Stepwise mutation of a minibinder against Bacteroidales flavodoxin

Target flavodoxin: MKKIGIFYGSTTGTTLEVAQEIAKCLDVKPEDVHDVASVSPSSVAGYDMVILGASTWGAGDLQEDMATFIDGLQALDLENKEVAIFGCGDESMSDTFCNSVGEIYHRLHDTHAMFIAPFNNDGYNYQHSDSNVHGLIVGLCIDNVNHPEMTSDRVKKWCDVIKEEIV

Starting minibinder: MRATAREVLEALKESLDYVRRNGGDGPSSIRIIFRLLALIELFEEYLSDPDSDEDEPIDDPVLRKIRRYLRRQ

Co-folded model of the target and the binder:
């Protein structure tokens, strides 16, 4: 079976909470859930599947710890690694909703990572999101600010998508 | 005369739409979708160059980029 590592960038703890919920759904052990502020990018080498997640800040900016971590990952060849992406946002910031998901995707594009687990943004109401790449939502977007009631079901359904990659 | 870069980009977008509507949710379909997306963005990058001619047949620089991408997959 594939070994899964979850790597999150969180300032206020919201993205950590989502990372822990994903870990519970996928039976990922706590030692395989990493705050990117506390580990080096080389830590991804121990995993077959890497789940990356960060909040969107400011005018659509990727959370700062994840931005630093991604700088290190961009220098690596991630061929043969599956990468799934999640992010936390706020639909009232309607022109940058979960832009972190799109930014992680595009910054790692040249690493040859095998991206997996596209999803949908059904039920959210926003103008623009970089998570939408040519009509495909390239990862899981979560809004715990405006729609906390939607989070558990969305995480479960997304994890069901990821479980198809494990089998 | 072979296809132009614009014609290939349009065919890739049509193929992406088809696979998304018809391909199911399995790992093989997802890999195809992300490969198509990567190729679409490669051609868009080429066509965003003001010196590119989207109505001319694909030239050697575009082919070199595509070959490098495909070798790494």
């Amino acid at each position: 079976m594939k070994k899964i590592g979850i790597f999150y960038g969180s300032t206020t703890g919201t993205t950590l909470e989502v990372a822990q919920e994903i870990a519970k759904c996928l039976d990922v052990k706590p030692e395989d859930v990493h705050d990117v502020a506390s580990v080096s990018p080389s830590s991804v080498a121990g995993y077959d599947m890497v789940i990356l997640g960060a909040s969107t800040w400011g005018a659509g900016d990727l959370q700062e710890d994840m931005a630093t971590f991604i700088d290190g990952l961009q220098a690596l060849d991630l061929e043969n690694k599956e990468v799934a992406i999640f992010g936390c946002g706020d639909e009232s910031m309607s022109d940058t909703f979960c832009n972190s998901v799109g930014e992680i995707y595009h910054r790692l594009h040249d690493t040859h990572a095998m991206f997996i687990a596209p999803f949908n943004n059904d039920g959210y109401n926003y103008q623009h999101s970089d998570s939408n790449v040519h009509g495909l939502i390239v990862g899981l977007c979560i809004d715990n600010v405006n729609h906390p009631e939607m989070t558990s079901d969305r995480v479960k359904k997304w994890c069901d998508v990821i479980k198809e990659e494990i089998v | 005369m072979r296809a132009t870069a614009r014609e290939v980009l349009e065919a890739l977008k049509e193929s992406l739409d088809y696979v998304r509507r018809n391909g199911g949710d399995g790992p093989s379909s997802i890999r195809i979708i992300f490969r198509l997306l990567a190729l679409i963005e490669l051609f868009e990058e080429y066509l965003s160059d003001p010196d590119s001619d989207e109505d001319e047949p694909i030239d050697d620089p575009v082919l070199r980029k595509i070959r490098r991408y495909l070798r790494r997959q």

The 73-residue binder lays its second helix across the target's Phe115, Pro118 and Val133–Leu136 loop, beside a helix bearing Tyr105, His106 and His109. Below, residues numbered up to 73 belong to the binder and higher numbers to the target. All structures and outcomes reflect a computational prediction of the interface, not a laboratory measurement.

1. The L16M+D25E+L37F variant is predicted to engage the target far less strongly than the starting design. Leu37 had rested against the target's Val133, His134 and Leu136, while Leu16 and Asp25 made little or no contact. A phenyl ring may crowd that loop, but the variant cannot be placed reliably.

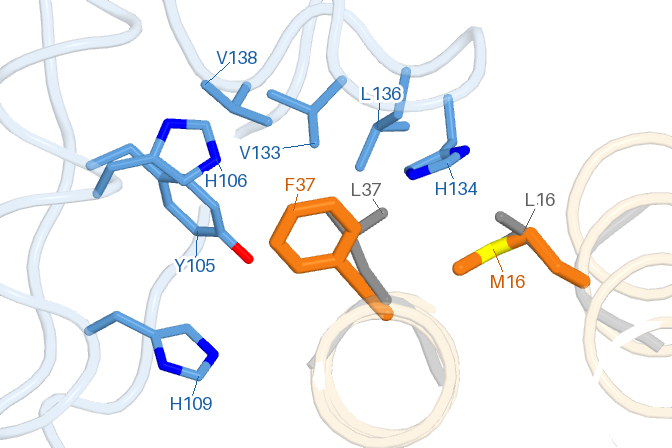
L37F and L16M, overlaid on the earlier pose near target Val133, His134 and Leu136, with old side chains gray, new ones orange and target residues blue. Here and below, any dashes link polar atoms that lie close in one sampled model; the text counts only contacts that most of the models share.

2. After K13L+Y69Q+Q73Y, the binder is expected to hold the target more tightly than the starting design does. Leu13 grazes the target's His134 as lysine did, while Gln69 and Tyr73 begin to brush His109 and Ala113. Elsewhere, Arg72 gains a salt bridge to Glu79 and Pro27 meets Glu164, so the benefit may be indirect. All three mutations are kept.

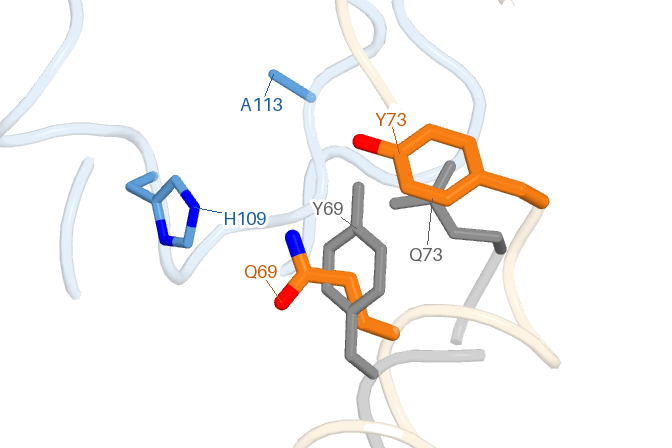
Y69Q and Q73Y beside target His109 and Ala113.

3. With I30V+I40L+R72N, modelled association is disfavored relative to the best design so far. Val30 and Leu40 preserve packing against the target's Pro118 and His134. Neutral Asn72 hydrogen-bonds to Glu79 but gives up arginine's salt bridge and its His112 contacts, a plausible source of the loss.

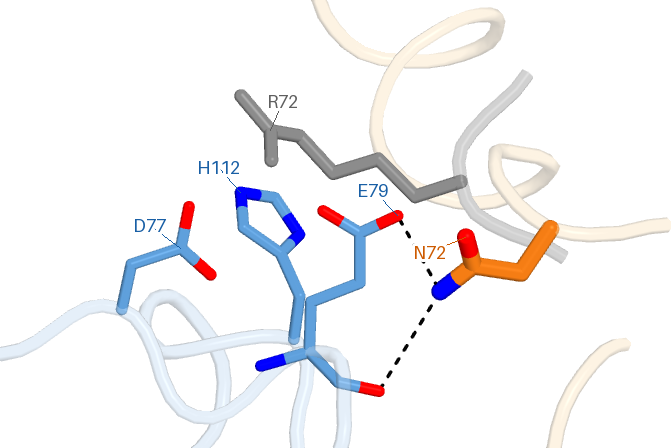
R72N beside target Glu79 and His112.

4. The L13A+F34I+I40M form is predicted to perform far worse than the best design so far. No dependable pose emerges. Phe34 had spread over a largely nonpolar target patch including Phe115, Pro118, Leu136 and Val138, which the shorter, β-branched isoleucine may fit poorly.

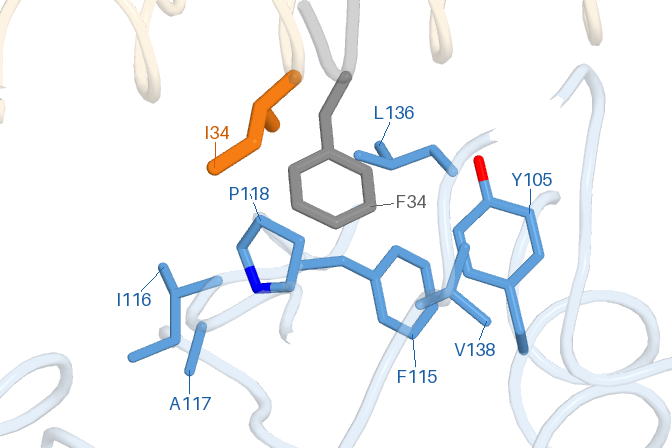
F34I among target Phe115, Pro118, Leu136 and Val138.

5. I33M+A38L+Q69R is a predicted improvement and is carried forward. In the third helix, Arg69 forms a salt bridge with the target's Asp110, which glutamine could not. Met33 stays against Leu136, Leu38 loses alanine's contact with His109, and Leu13 settles onto His134 as Arg20 loses its hydrogen bond there. The charge pair may help, though its effect is not isolated.

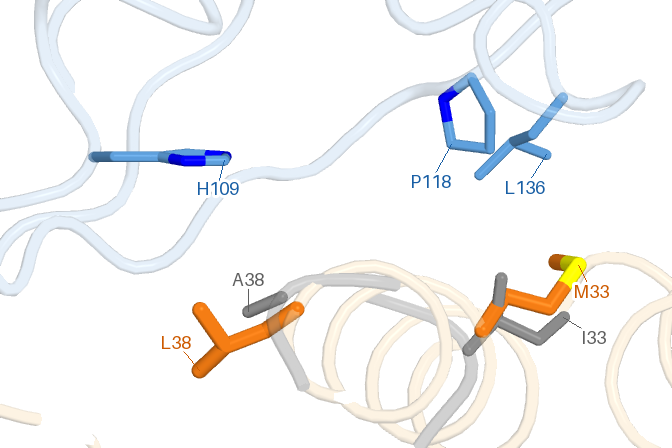
I33M and A38L near target His109, Pro118 and Leu136.

6. For R6K+I30G+E41H, computed binding is about unchanged, and the mutations are not kept. Position 6 stays off the interface, and Gly30 loses most of the packing against the target's Pro118. His41 exchanges glutamate's hydrogen bonds to His106 and His109 for one to Tyr105 and lies against Tyr105 and His109, perhaps compensating.

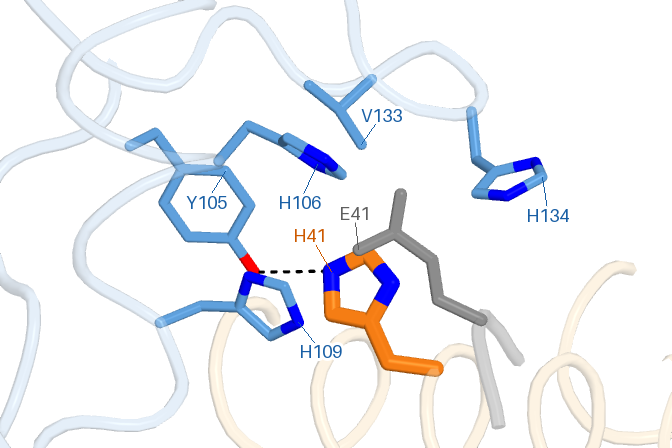
E41H near target Tyr105, His106 and His109.

7. The L13I+R31V+Y73Q variant is predicted to engage the target far less strongly than the best design so far. Val31 forfeits arginine's salt bridges to the target's Glu82 and Glu165 and its packing against Met114. Ile13 still meets His134, while Gln73 loses tyrosine's light contacts. The missing charge pairs may matter in this background.

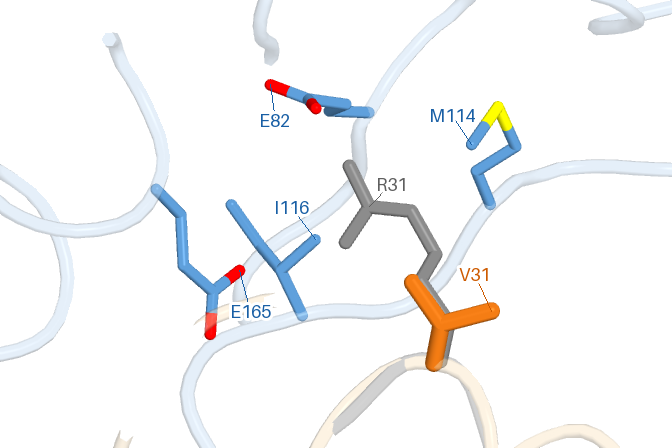
R31V near target Glu82, Met114 and Glu165.

8. After L16F+L37A+Y73F, the binder is expected to hold on far more loosely than the best design so far. Its placement is uncertain. Alanine probably cannot fill the space Leu37 occupied against the target's Tyr105, Val133 and His134, though added bulk at position 16 could also interfere.

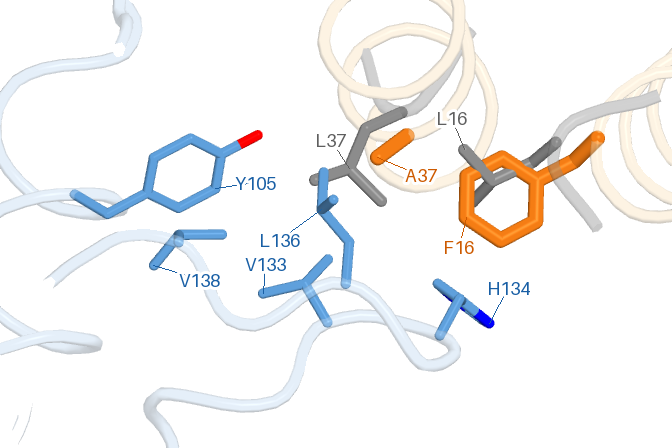
L37A and L16F near target Tyr105, Val133 and His134.

9. With E41W+E44R+R72Q, modelled association is strongly disfavored, and no reliable complex results. Glu41 and Glu44 had hydrogen-bonded to the target's His106, His109 and His134, and Arg72 had rested against His112. A bulky indole and a cation may suit this histidine-rich surface less well than carboxylates do.

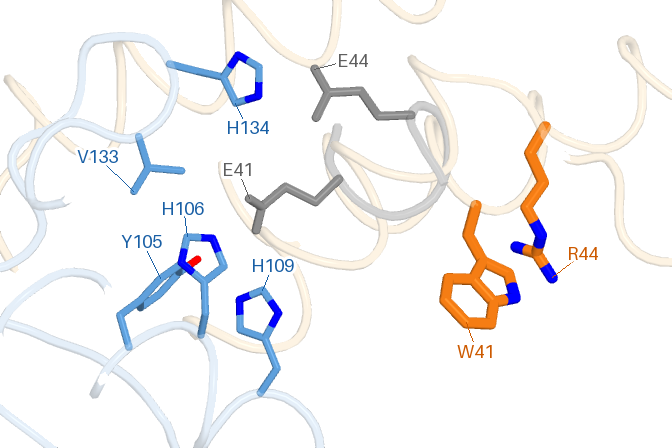
E41W and E44R, overlaid on the earlier pose near target His106, His109 and His134.

10. The L13A+I30L+L37E form is predicted to perform far worse than the best design so far. Its pose is unresolved. Glu37 would put a charge where leucine was packed against the target, probably at a desolvation cost, and Ala13 would have less reach toward His134.

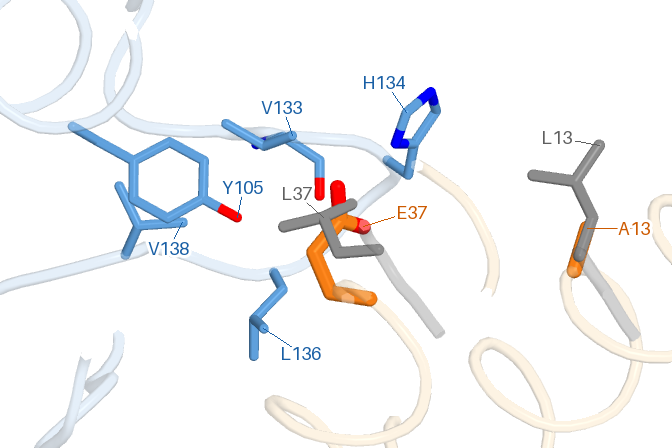
L37E and L13A near target Val133, His134 and Leu136.

11. L16E+L37F+E44K is likely a large setback for predicted binding. As in step 1, a variant containing Phe37 finds no convincing pose. Lys44 also removes the carboxylate that bonded to the target's His134, and Glu16 adds charge nearby, so several causes are possible.

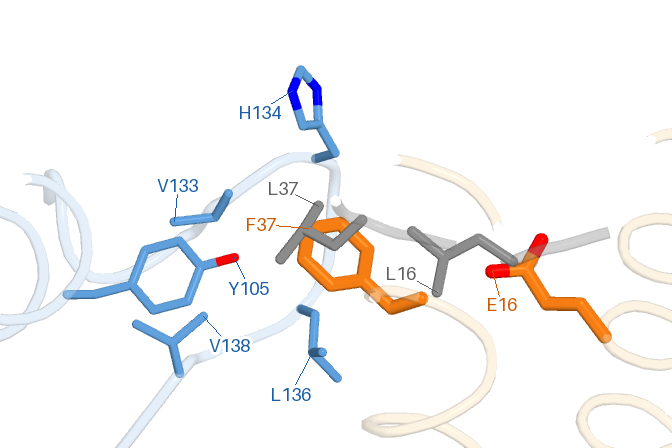
L37F and L16E near target Val133, His134 and Leu136.

12. For R20Y+I30R+F34L, computed binding is weaker than for the best design so far. Tyr20 loses arginine's hydrogen bond to the backbone of target Gly135, and Leu34 no longer reaches Tyr105 or Val138. Arg30 keeps Pro118, meets Val161 and pairs with Glu164, apparently without offsetting the losses.

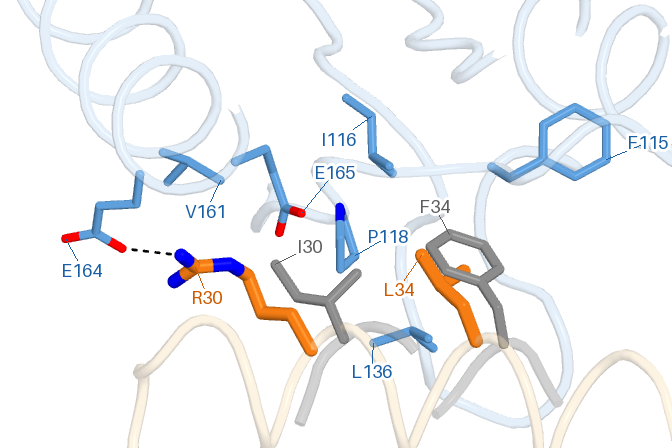
F34L and I30R near target Phe115, Pro118 and Glu164.

13. The F34M+F43V+D59P variant is predicted to engage the target more strongly than the best design so far, and replaces it. Met34 retains only the target's Phe115 and Pro118 from phenylalanine's broad footprint, and positions 43 and 59 remain outside the interface. Glu41 now hydrogen-bonds to Tyr105 and Glu45 to His109, while Arg31 disengages. Flexible methionine may let the helix reseat, or Val43 and Pro59 may act through the binder's fold.

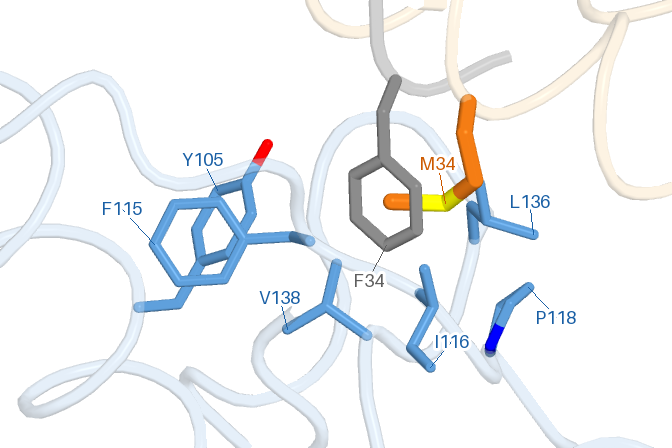
F34M among target Tyr105, Phe115 and Pro118.

14. After D25Q+P27A+E41Q, the binder is expected to hold on about as tightly as the best design so far, which is retained. Gln41 reproduces glutamate's hydrogen bond and packing with the target's Tyr105, suggesting that the charge is dispensable. Ala27 still meets Glu164, and loop position 25 makes no lasting contact.

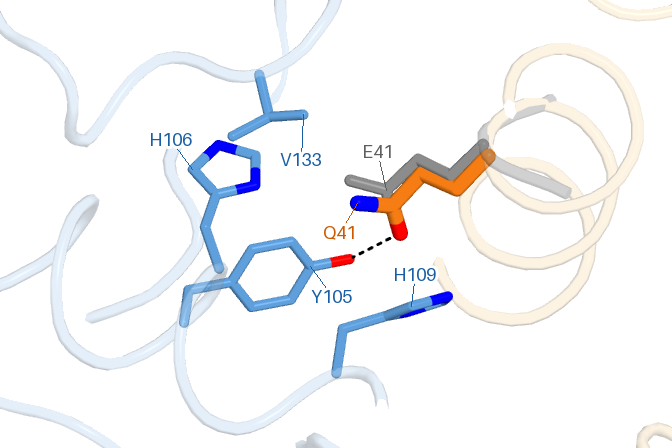
E41Q near target Tyr105, His106 and His109.

15. With P27A+L37W+E44D, modelled association is strongly disfavored, and the binder cannot be positioned with confidence. Ala27 was tolerated in step 14, which points to the other mutations. Tryptophan may be too large for leucine's place on the target loop, and Asp44 too short to reach His134.

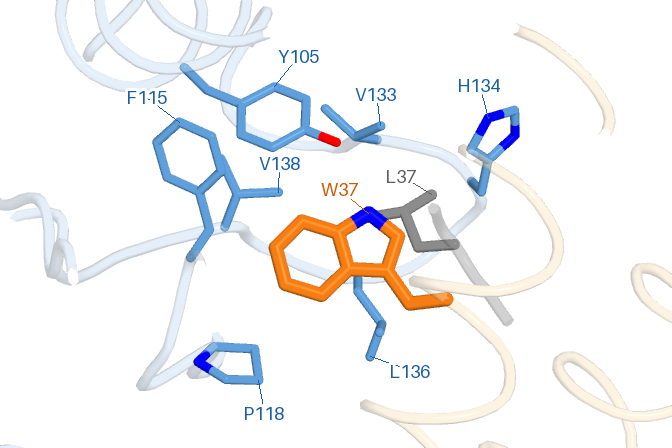
L37W near target Val133, His134 and Leu136.

16. The L16P+E44D+Y73R form is predicted to perform far worse than the best design so far. Asp44 loses the hydrogen bond to the target's His134. Arg73 only skims Glu79 and Met114, whereas tyrosine lay against Met114 and bonded to the Phe115 backbone. Pro16 may also distort the first helix.

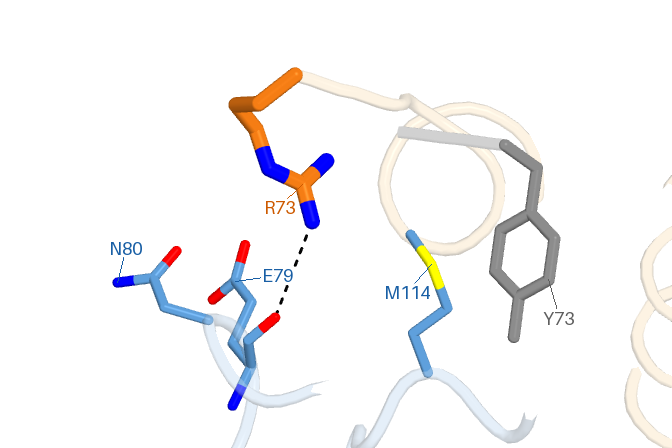
Y73R near target Glu79 and Met114, with the old binder overlaid on the new pose.

17. R31Q+E41L+Y73W is a predicted setback. Leu41 and Trp73 preserve packing against the target's Tyr105 and Met114 but lose the hydrogen bonds to Tyr105 and the Phe115 backbone. Position 31 makes little contact either way, so the lost polar bonds are the likelier explanation.

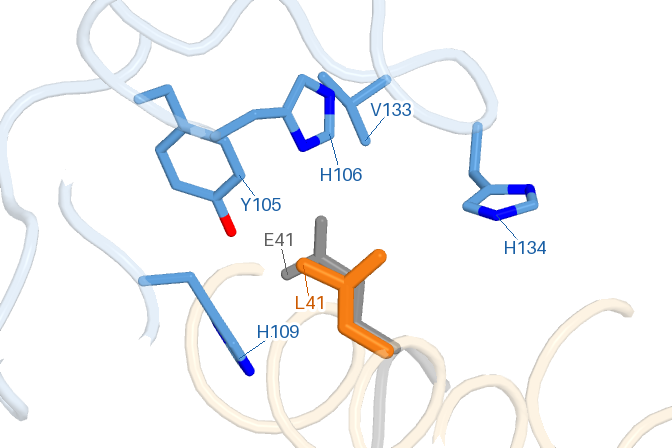
E41L near target Tyr105 and His109.

18. For R20F+M33F+E41M, computed binding is greatly weakened, with no trustworthy pose. Phe20 and Met41 lack the polar groups that bonded to the target's Gly135 and Tyr105. Phe33 may also fit against Leu136 less readily than flexible methionine.

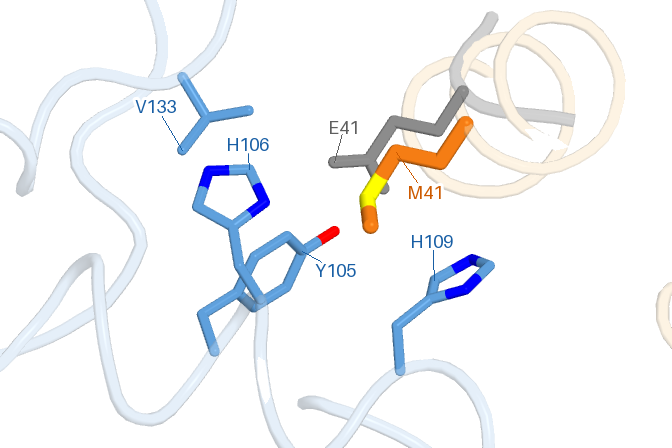
E41M near target Tyr105, His106 and His109.

19. The M33Q+M34W+E41F variant is predicted to engage the target far less strongly than the best design so far. Gln33 still meets the target's Leu136, and Trp34 extends to Ile116, Leu136 and Val138. However, Phe41 cannot hydrogen-bond to Tyr105, and Pro27, Ile40 and Glu45 lose contacts with Glu164, His134 and His109. The large rings may displace the helix.

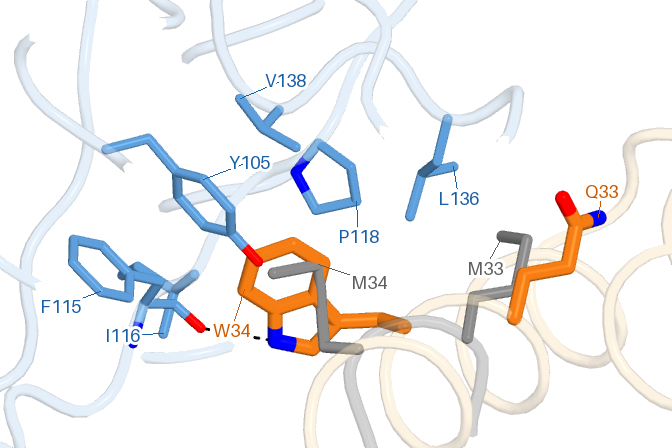
M34W and M33Q near target Phe115, Pro118 and Leu136.

The best design overall comes from step 13 and combines the mutations of steps 2, 5 and 13. Its interface is confidently modelled, and it is predicted to bind far better than the starting design.

Final minibinder: MRATAREVLEALLESLDYVRRNGGDGPSSIRIMMRLLLLIELVEEYLSDPDSDEDEPIPDPVLRKIRRRLRRY

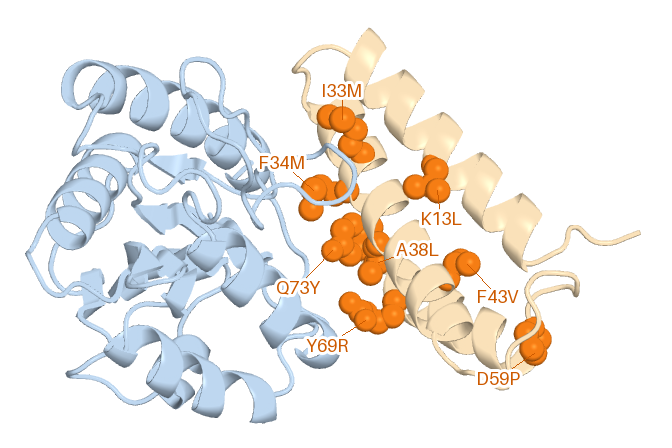
The final complex, with the target pale blue, the binder pale orange and side chains that differ from the start as orange spheres.

The predictions favor a second helix with medium-sized nonpolar side chains: Ile30 and Met34 against the target's Pro118, and Met33, Leu37 and Ile40 along its Val133–Leu136 loop, joined by Leu13 from the first helix. Mutations always came in groups, so individual preferences are inferred. Leu37 appears especially restricted, since every variant making it aromatic, smaller or charged loses a reliable pose. At position 34, methionine and phenylalanine are accommodated, whereas variants with isoleucine, leucine or tryptophan fare worse, so broader contact alone is a poor guide.

Around this core, the predictions favor polar groups with sufficient reach: Arg20 to the backbone of target Gly135, Glu44 to His134, Glu45 and Arg69 to His109, Arg72 to Glu79, and Tyr73 to the Phe115 backbone. Position 41 appears to need a hydrogen-bonding side chain for Tyr105, such as glutamate, glutamine or histidine. The changes to avoid are replacing Leu37, making position 41 hydrophobic, shortening Glu44 or reversing its charge, and trading these peripheral hydrogen bonds and salt bridges for bulk.